# Mutations at the interface of a minibinder with a bacterial DUF433 domain-containing protein

The target was a bacterial DUF433 domain-containing protein.

Target sequence: MALTTTEYKYIQLDERNIPIIAGTTMKVVELITSVKAYGWTPEELHANYPHVSLSKIYSALAYYWDHKEELDAEIQRIDQWAQQMRREAGESPLTRKLREKGYLK

Starting binder sequence: SKYTRKEAKKLGKEELNEFFELKETPGLDEELMKKAHPLGVRVLFLLIYLEAFEEEDDDDEDVEIATDELYEAAQALKAVIEEIIQ

Here is the predicted structure of the unmutated complex.
Amino acid sequence: MALTTTEYKYIQLDERNIPIIAGTTMKVVELITSVKAYGWTPEELHANYPHVSLSKIYSALAYYWDHKEELDAEIQRIDQWAQQMRREAGESPLTRKLREKGYLK
Amino acid sequence: SKYTRKEAKKLGKEELNEFFELKETPGLDEELMKKAHPLGVRVLFLLIYLEAFEEEDDDDEDVEIATDELYEAAQALKAVIEEIIQ
Repeated sequence: MALTTTEYKYIQLDERNIPIIAGTTMKVVELITSVKAYGWTPEELHANYPHVSLSKIYSALAYYWDHKEELDAEIQRIDQWAQQMRREAGESPLTRKLREKGYLK
Repeated sequence: SKYTRKEAKKLGKEELNEFFELKETPGLDEELMKKAHPLGVRVLFLLIYLEAFEEEDDDDEDVEIATDELYEAAQALKAVIEEIIQ
């Protein structure tokens, strides 16, 4: 994979200009989904993604806030992809098990 | 690589679908759901990557890495889902 450096020490762009956390296959937006879902602090992010150092986490957060509109649009497209995948999959065996345990009707 | 692209994508889609169903299900253990979240997101992004590069050879280094990471993340997600619904 050809990577291009950015002004952010640990953030590189892949061949499609997607920001990646250096030394990992993780996109910056992948980390941001956890912030949006749980409001995790950088230390909580590190606890949940222990292979990503605090320095890399802070760099990714800085990159995100400087490119927020663009990256939020990417997250929305990813969410739409996931919703489409779910519609095509239909009901899973898990649904039945959730009913048996009383979580669903 | 340790796994085929077909195997990894199949397991990944199955476990990701279950993960999203759990996210829509109230009353589940919140700490286990938080544990599942990074795994579910990992599976999602690896699936998108492999679908975008479906024309690449199976022996491409990046495809092999993504395939193995997908299968392993999906297996880990499956284990956490089993804990959630015990």

All structures and binding outcomes were computed predictions, and none was tested experimentally.

## Binder helices 1 and 2

F45P was expected to weaken binding greatly. Phe45, in binder helix 2, had rested against target Lys27, Val29, Glu30, Thr33 and Ile78, whereas proline reached only Glu30. Binder Arg42 also lost its salt bridge to target Glu30, and hydrogen bonds to target Thr25 and Lys101 disappeared. Proline lacks a backbone amide hydrogen and probably distorted the middle of the helix, disturbing its neighbors.

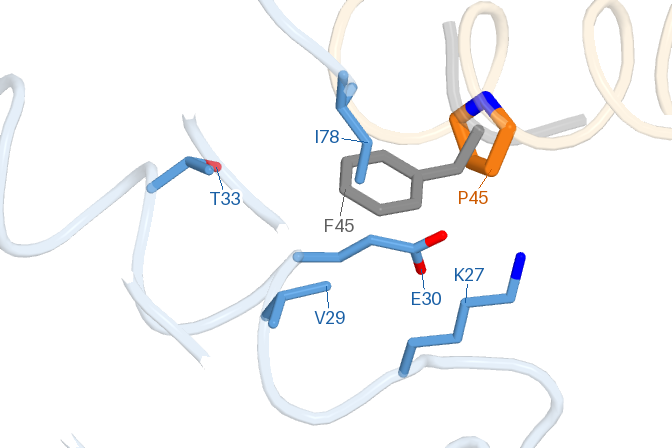
F45P is shown with the old side chain in gray, the new one in orange, and target Lys27, Val29, Glu30, Thr33 and Ile78 in blue. Only one of the repeated predictions is pictured each time, with dashes for its possible hydrogen bonds; some don't hold up in repeat predictions, and the text doesn't count them.

Applied to the parent sequence, still the starting design, F20L was predicted to favor binding. In helix 1, leucine kept the contacts that phenylalanine had made with target Ala82 and Arg86 but gave up Met85. A smaller aliphatic side chain may have fitted this target helix more comfortably, although the contacts alone did not explain the gain. F20L was carried forward.

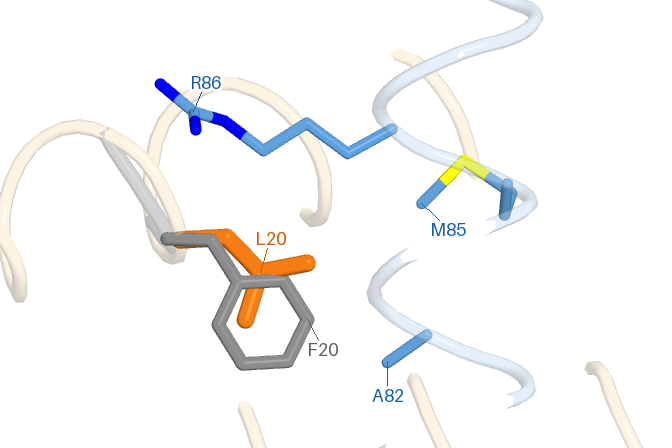
F20L is shown beside target Ala82, Met85 and Arg86.

E21W and I65L on the binder lowered predicted binding relative to the parent sequence. In helix 1, Glu21 had hydrogen-bonded to target Ser92 and Thr95 and touched Leu98. Tryptophan instead lay against target Thr95 and Arg86, and the latter lost its salt bridge to binder Glu24. Position 65, in helix 3, only grazed target Thr25 with either residue. The bulky indole may have disturbed Arg86, but the two mutations were not separated.

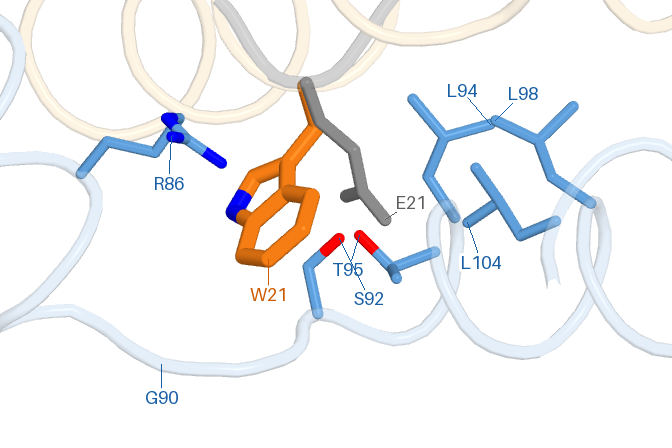
E21W is shown among target residues including Arg86, Ser92, Thr95 and Leu98.

With H37S, the binder was modelled to grip the target far less well. His37, in helix 2, had hydrogen-bonded to target Ser34 and leaned on both Ser34 and Tyr38. Serine formed a hydrogen bond to Tyr38 but no longer reached Ser34, and binder Lys34 separated from target Trp40. The short side chain probably left space unfilled, a loss that new contacts elsewhere did not offset.

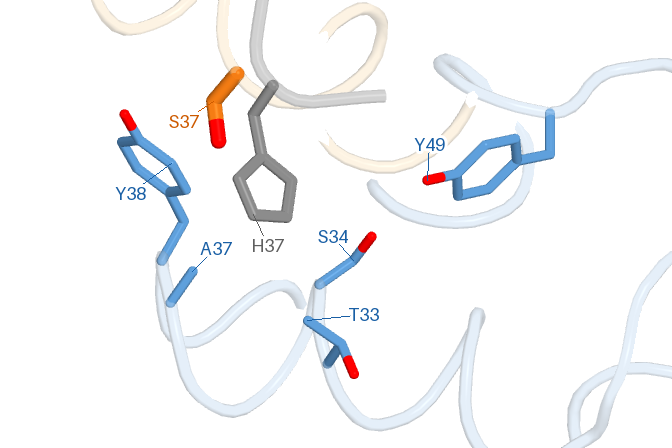
H37S is shown with target Thr33, Ser34, Ala37, Tyr38 and Tyr49.

T25I together with H37N was expected to weaken binding severely. Ile25, in the binder loop after helix 1, added target Leu104 to the existing contacts with Leu98 and Tyr103. Binder Asn37 engaged target Tyr38 but lost Ser34, while binder Lys34 and Pro38 lost contacts with the target's aromatic residues. The resemblance to H37S pointed to position 37, although a contribution from T25I could not be excluded.

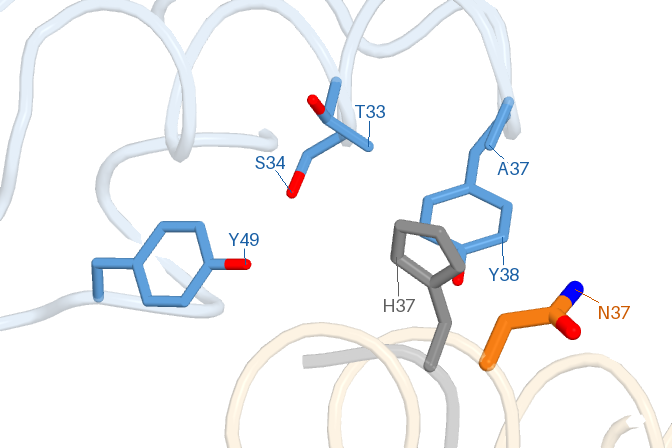
H37N is shown near target Thr33, Ser34, Ala37, Tyr38 and Tyr49.

## Binder helix 2 and its flanking segments

Applied together to the parent sequence, P38V and F53Y were predicted to favor binding. Early in helix 2, valine met the same target residues as proline, Trp40 and Tyr49, and may have suited that aromatic patch or the helical backbone better. At the far end, Phe53 had scarcely reached target Arg16, whereas tyrosine touched and hydrogen-bonded to Glu15. Binder Met33 and His37 also gained contacts with target Tyr38 and Thr33, respectively. This variant could not apportion the credit, and both mutations were retained.

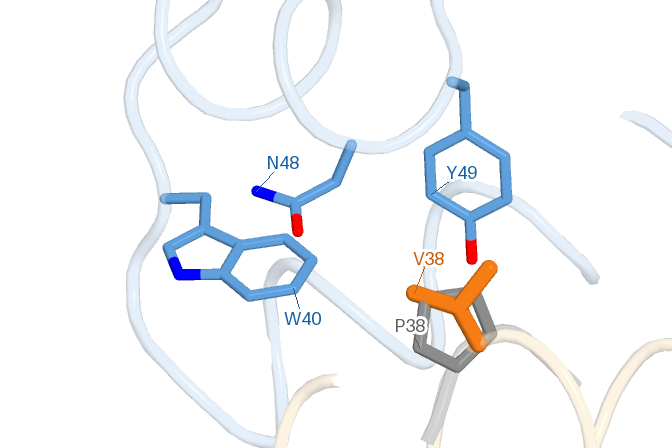
P38V is shown beside target Trp40, Asn48 and Tyr49.

G27H on the binder left predicted binding about level with the parent sequence. This loop position had only marginal contact with target Tyr103, and adding an imidazole ring created no firmer interaction.

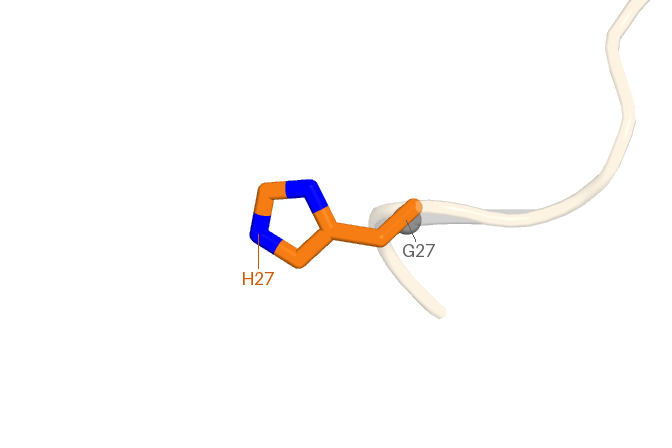
G27H is shown with no target residue near enough to be drawn.

With F45N, the binder was modelled to grip the target better. Asparagine gave up the ring's contacts with target Val29 and Ile78, stayed against Lys27 and Glu30, and added a hydrogen bond to Lys27. Elsewhere, binder Ala52, Asp62 and Glu69 settled against target Arg16, Met1 and Thr25, respectively, while binder Met33 lost its backbone hydrogen bond. A polar amide plausibly suited the two charged neighbors better than a phenyl ring did. F45N joined the parent sequence.

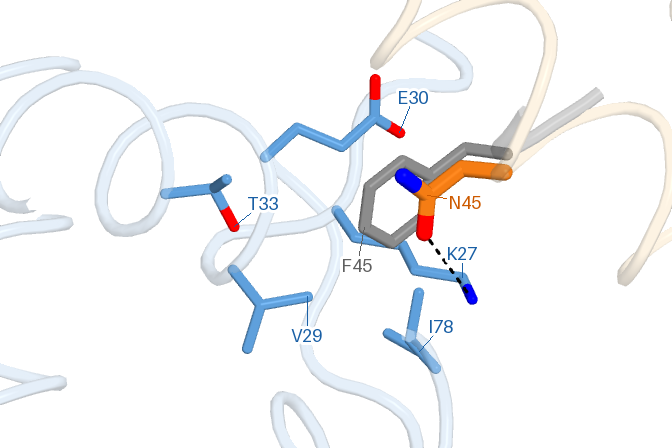
F45N is shown with target Lys27, Val29, Glu30, Thr33 and Ile78.

I65K was expected to leave binding essentially unchanged. Lysine extended from helix 3 to lie against target Thr25, which isoleucine had only brushed. The added contact was apparently too minor to matter, and the mutation was not kept.

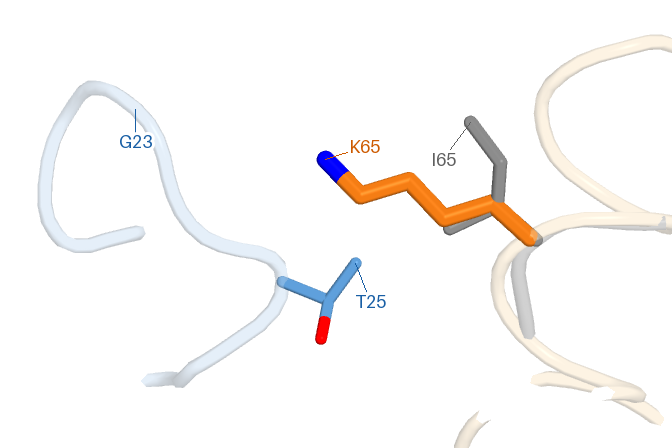
I65K is shown near target Gly23 and Thr25.

Applied to the parent sequence, the combination of T25S and H37F was predicted to be neutral. Binder Ser25 lost target Leu98 but hydrogen-bonded to the backbone of Tyr103, and contacts around target Leu94 and Leu98 shifted. Binder Phe37 lost the hydrogen bond to target Ser34, yet still covered Thr33, Ser34 and Tyr38 and added Ala37. Set against the serine and asparagine variants, this suggested that a ring mattered more than the hydrogen bond, although the paired mutations could have offset each other. Neither was retained.

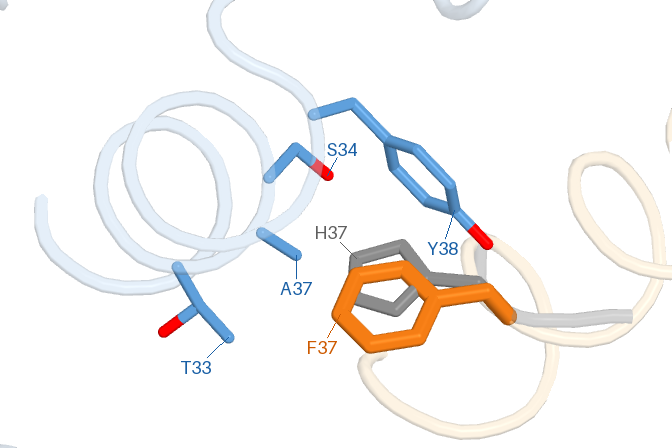
H37F is shown beside target Thr33, Ser34, Ala37 and Tyr38.

Y53F on the binder, a reversion, left predicted binding flat relative to the parent sequence. Phenylalanine stayed against target Glu15 and Arg16 but lacked the hydroxyl needed to hydrogen-bond to Glu15. That bond therefore seemed dispensable, making P38V the likelier source of the earlier joint gain. Tyr53 remained in the parent sequence.

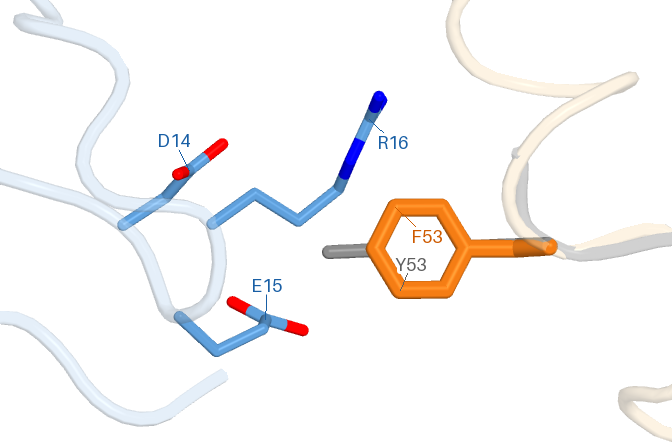
Y53F is shown with target Asp14, Glu15 and Arg16.

## The target's terminal regions

With Q86E, the binder was modelled to hold the target about as well as before. Its C-terminal glutamine had made only glancing contact with target Lys101, and glutamate approached Lys97 and Lys101 just as loosely. No salt bridge formed despite the complementary charges, perhaps because the chain end was mobile.

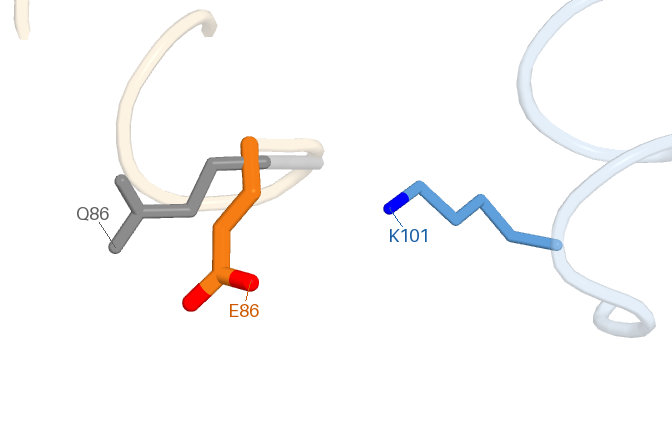
Q86E is shown near target Lys101.

N17D was expected to have little effect on binding. In helix 1, Asn17 had hydrogen-bonded to target Arg86 and to the backbone of Gly90. Aspartate replaced these bonds with a salt bridge to Arg86, in what appeared to be an even exchange.

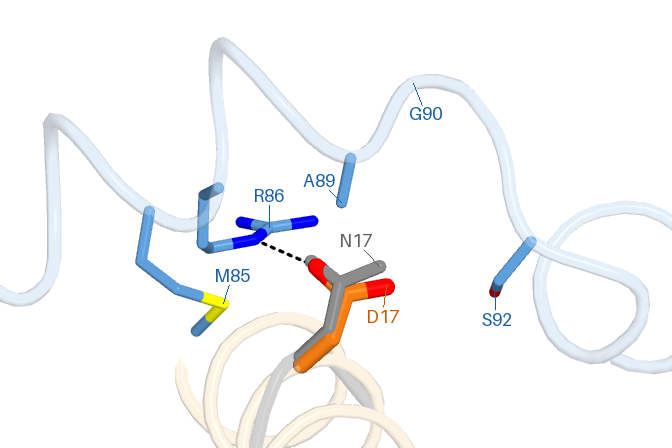
N17D is shown with target Met85, Arg86, Ala89, Gly90 and Ser92.

Introduced into the parent sequence, G27S was predicted to be neutral for binding. Serine, like glycine and histidine, only skimmed target Tyr103. The binder loop thus seemed neither to need glycine's flexibility nor to profit from these side chains.

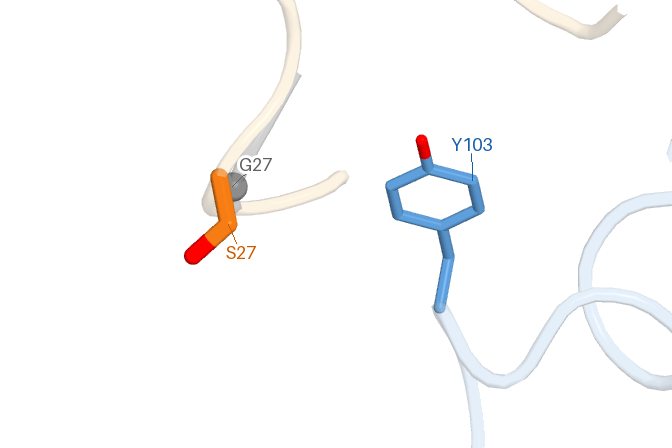
G27S is shown near target Tyr103.

Y53R on the binder kept computed binding close to that of the parent sequence. Arginine replaced tyrosine's hydrogen bond and ring contacts with salt bridges to target Asp14 and Glu15. It also lay near the positive target Arg16, while binder Glu56 came close to the negative Glu15. Attraction and repulsion may have cancelled on this patch of mixed charge.

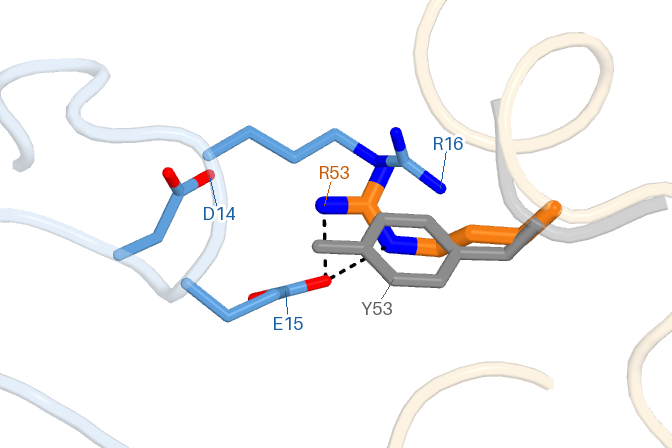
Y53R is shown beside target Asp14, Glu15 and Arg16.

With E21K, the binder's modelled grip on the target was about the same. Lysine lost the hydrogen bonds to target Ser92 and Thr95 but lay along Ser92, Thr95 and Leu98. Neither those bonds nor the negative charge appeared essential, so their loss was unlikely to explain the earlier tryptophan-containing variant.

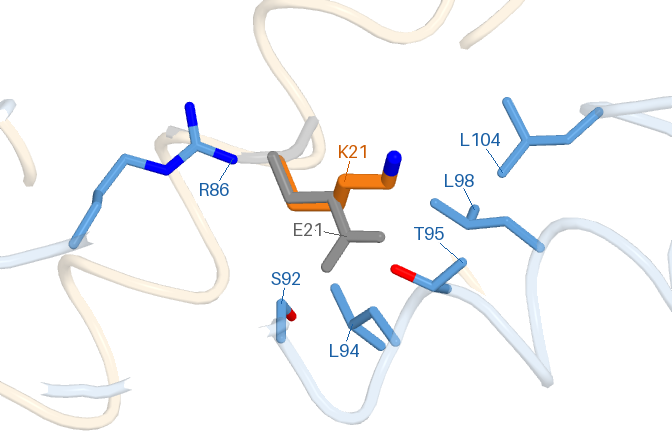
E21K is shown among target residues including Ser92, Leu94, Thr95 and Leu98.

## Polar contacts of binder helix 2

R42T was expected to weaken binding greatly. Arg42 had formed a salt bridge with target Glu30, hydrogen-bonded to Thr25 and rested on Met26. Threonine, short and uncharged, made no lasting contact with the target. Binder His37, Asp62 and Glu69 also lost interactions with target Thr33, Met1 and Thr25, respectively, suggesting that the arginine helped to seat the surrounding interface.

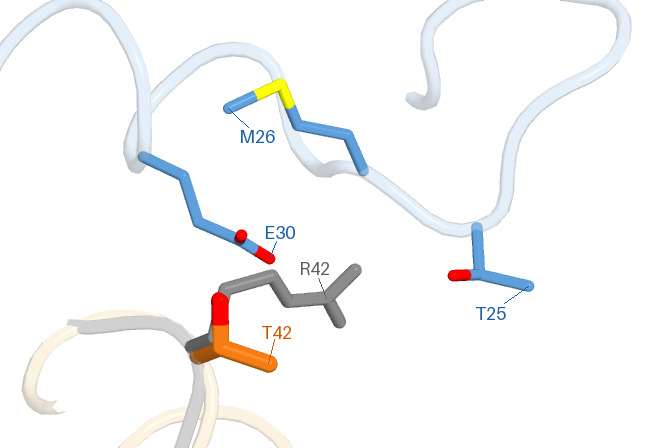
R42T is shown with target Thr25, Met26 and Glu30.

Applied to the parent sequence, Y53E was predicted to be roughly neutral. Glutamate formed a salt bridge with target Arg16 but faced a like charge in Glu15, tyrosine's former hydrogen-bond partner. Binder His37 lost contact with target Thr33, and binder Glu51 lost its hydrogen bond to target Trp81. As with arginine, gains and losses apparently balanced.

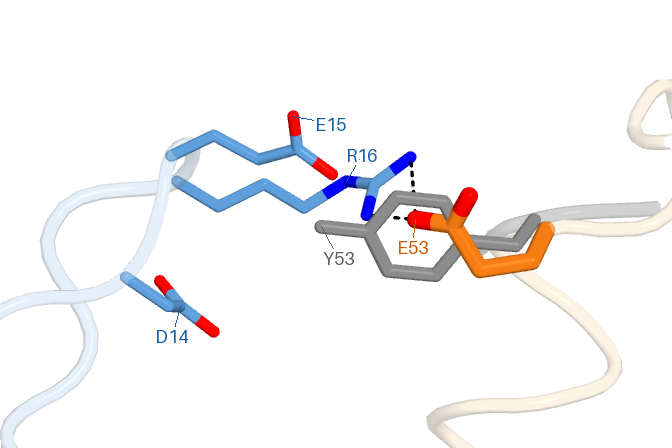
Y53E is shown near target Asp14, Glu15 and Arg16.

## The whole interface

The best design carried F20L, P38V, F45N and F53Y. It was predicted to bind far better than the starting design, and its interface was modelled with confidence.

Final binder sequence: SKYTRKEAKKLGKEELNEFLELKETPGLDEELMKKAHVLGVRVLNLLIYLEAYEEEDDDDEDVEIATDELYEAAQALKAVIEEIIQ

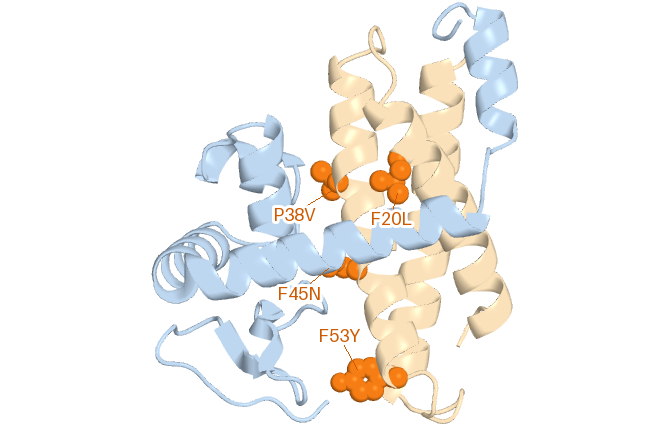
The final complex is shown with the target in pale blue, the binder in pale orange and the side chains that differ from the start as orange spheres.

The predictions favored a binder anchored through helix 2. Its key features were arginine at position 42, reaching target Glu30 and Thr25, and a ring such as histidine at position 37, covering target Ser34 and Tyr38. They preferred polar asparagine at position 45 beside target Lys27 and Glu30, and probably valine at position 38 against target Trp40 and Tyr49. On helix 1, they favored leucine over phenylalanine at position 20, facing target Ala82 and Arg86, and accepted a long, flexible side chain of either charge at position 21.

Binder Leu44 and Ile48 covered target Ile78 and Trp81, and binder Leu22 met target Leu94 and Leu98, but these hydrophobic positions were not varied. Binder positions 17, 27, 53, 65 and 86 tolerated the single mutations tried, and new salt bridges at 17 and 53 brought no predicted benefit. The predictions argued against proline at position 45, small polar residues at 37, a short uncharged residue at 42 and, less certainly, tryptophan at 21.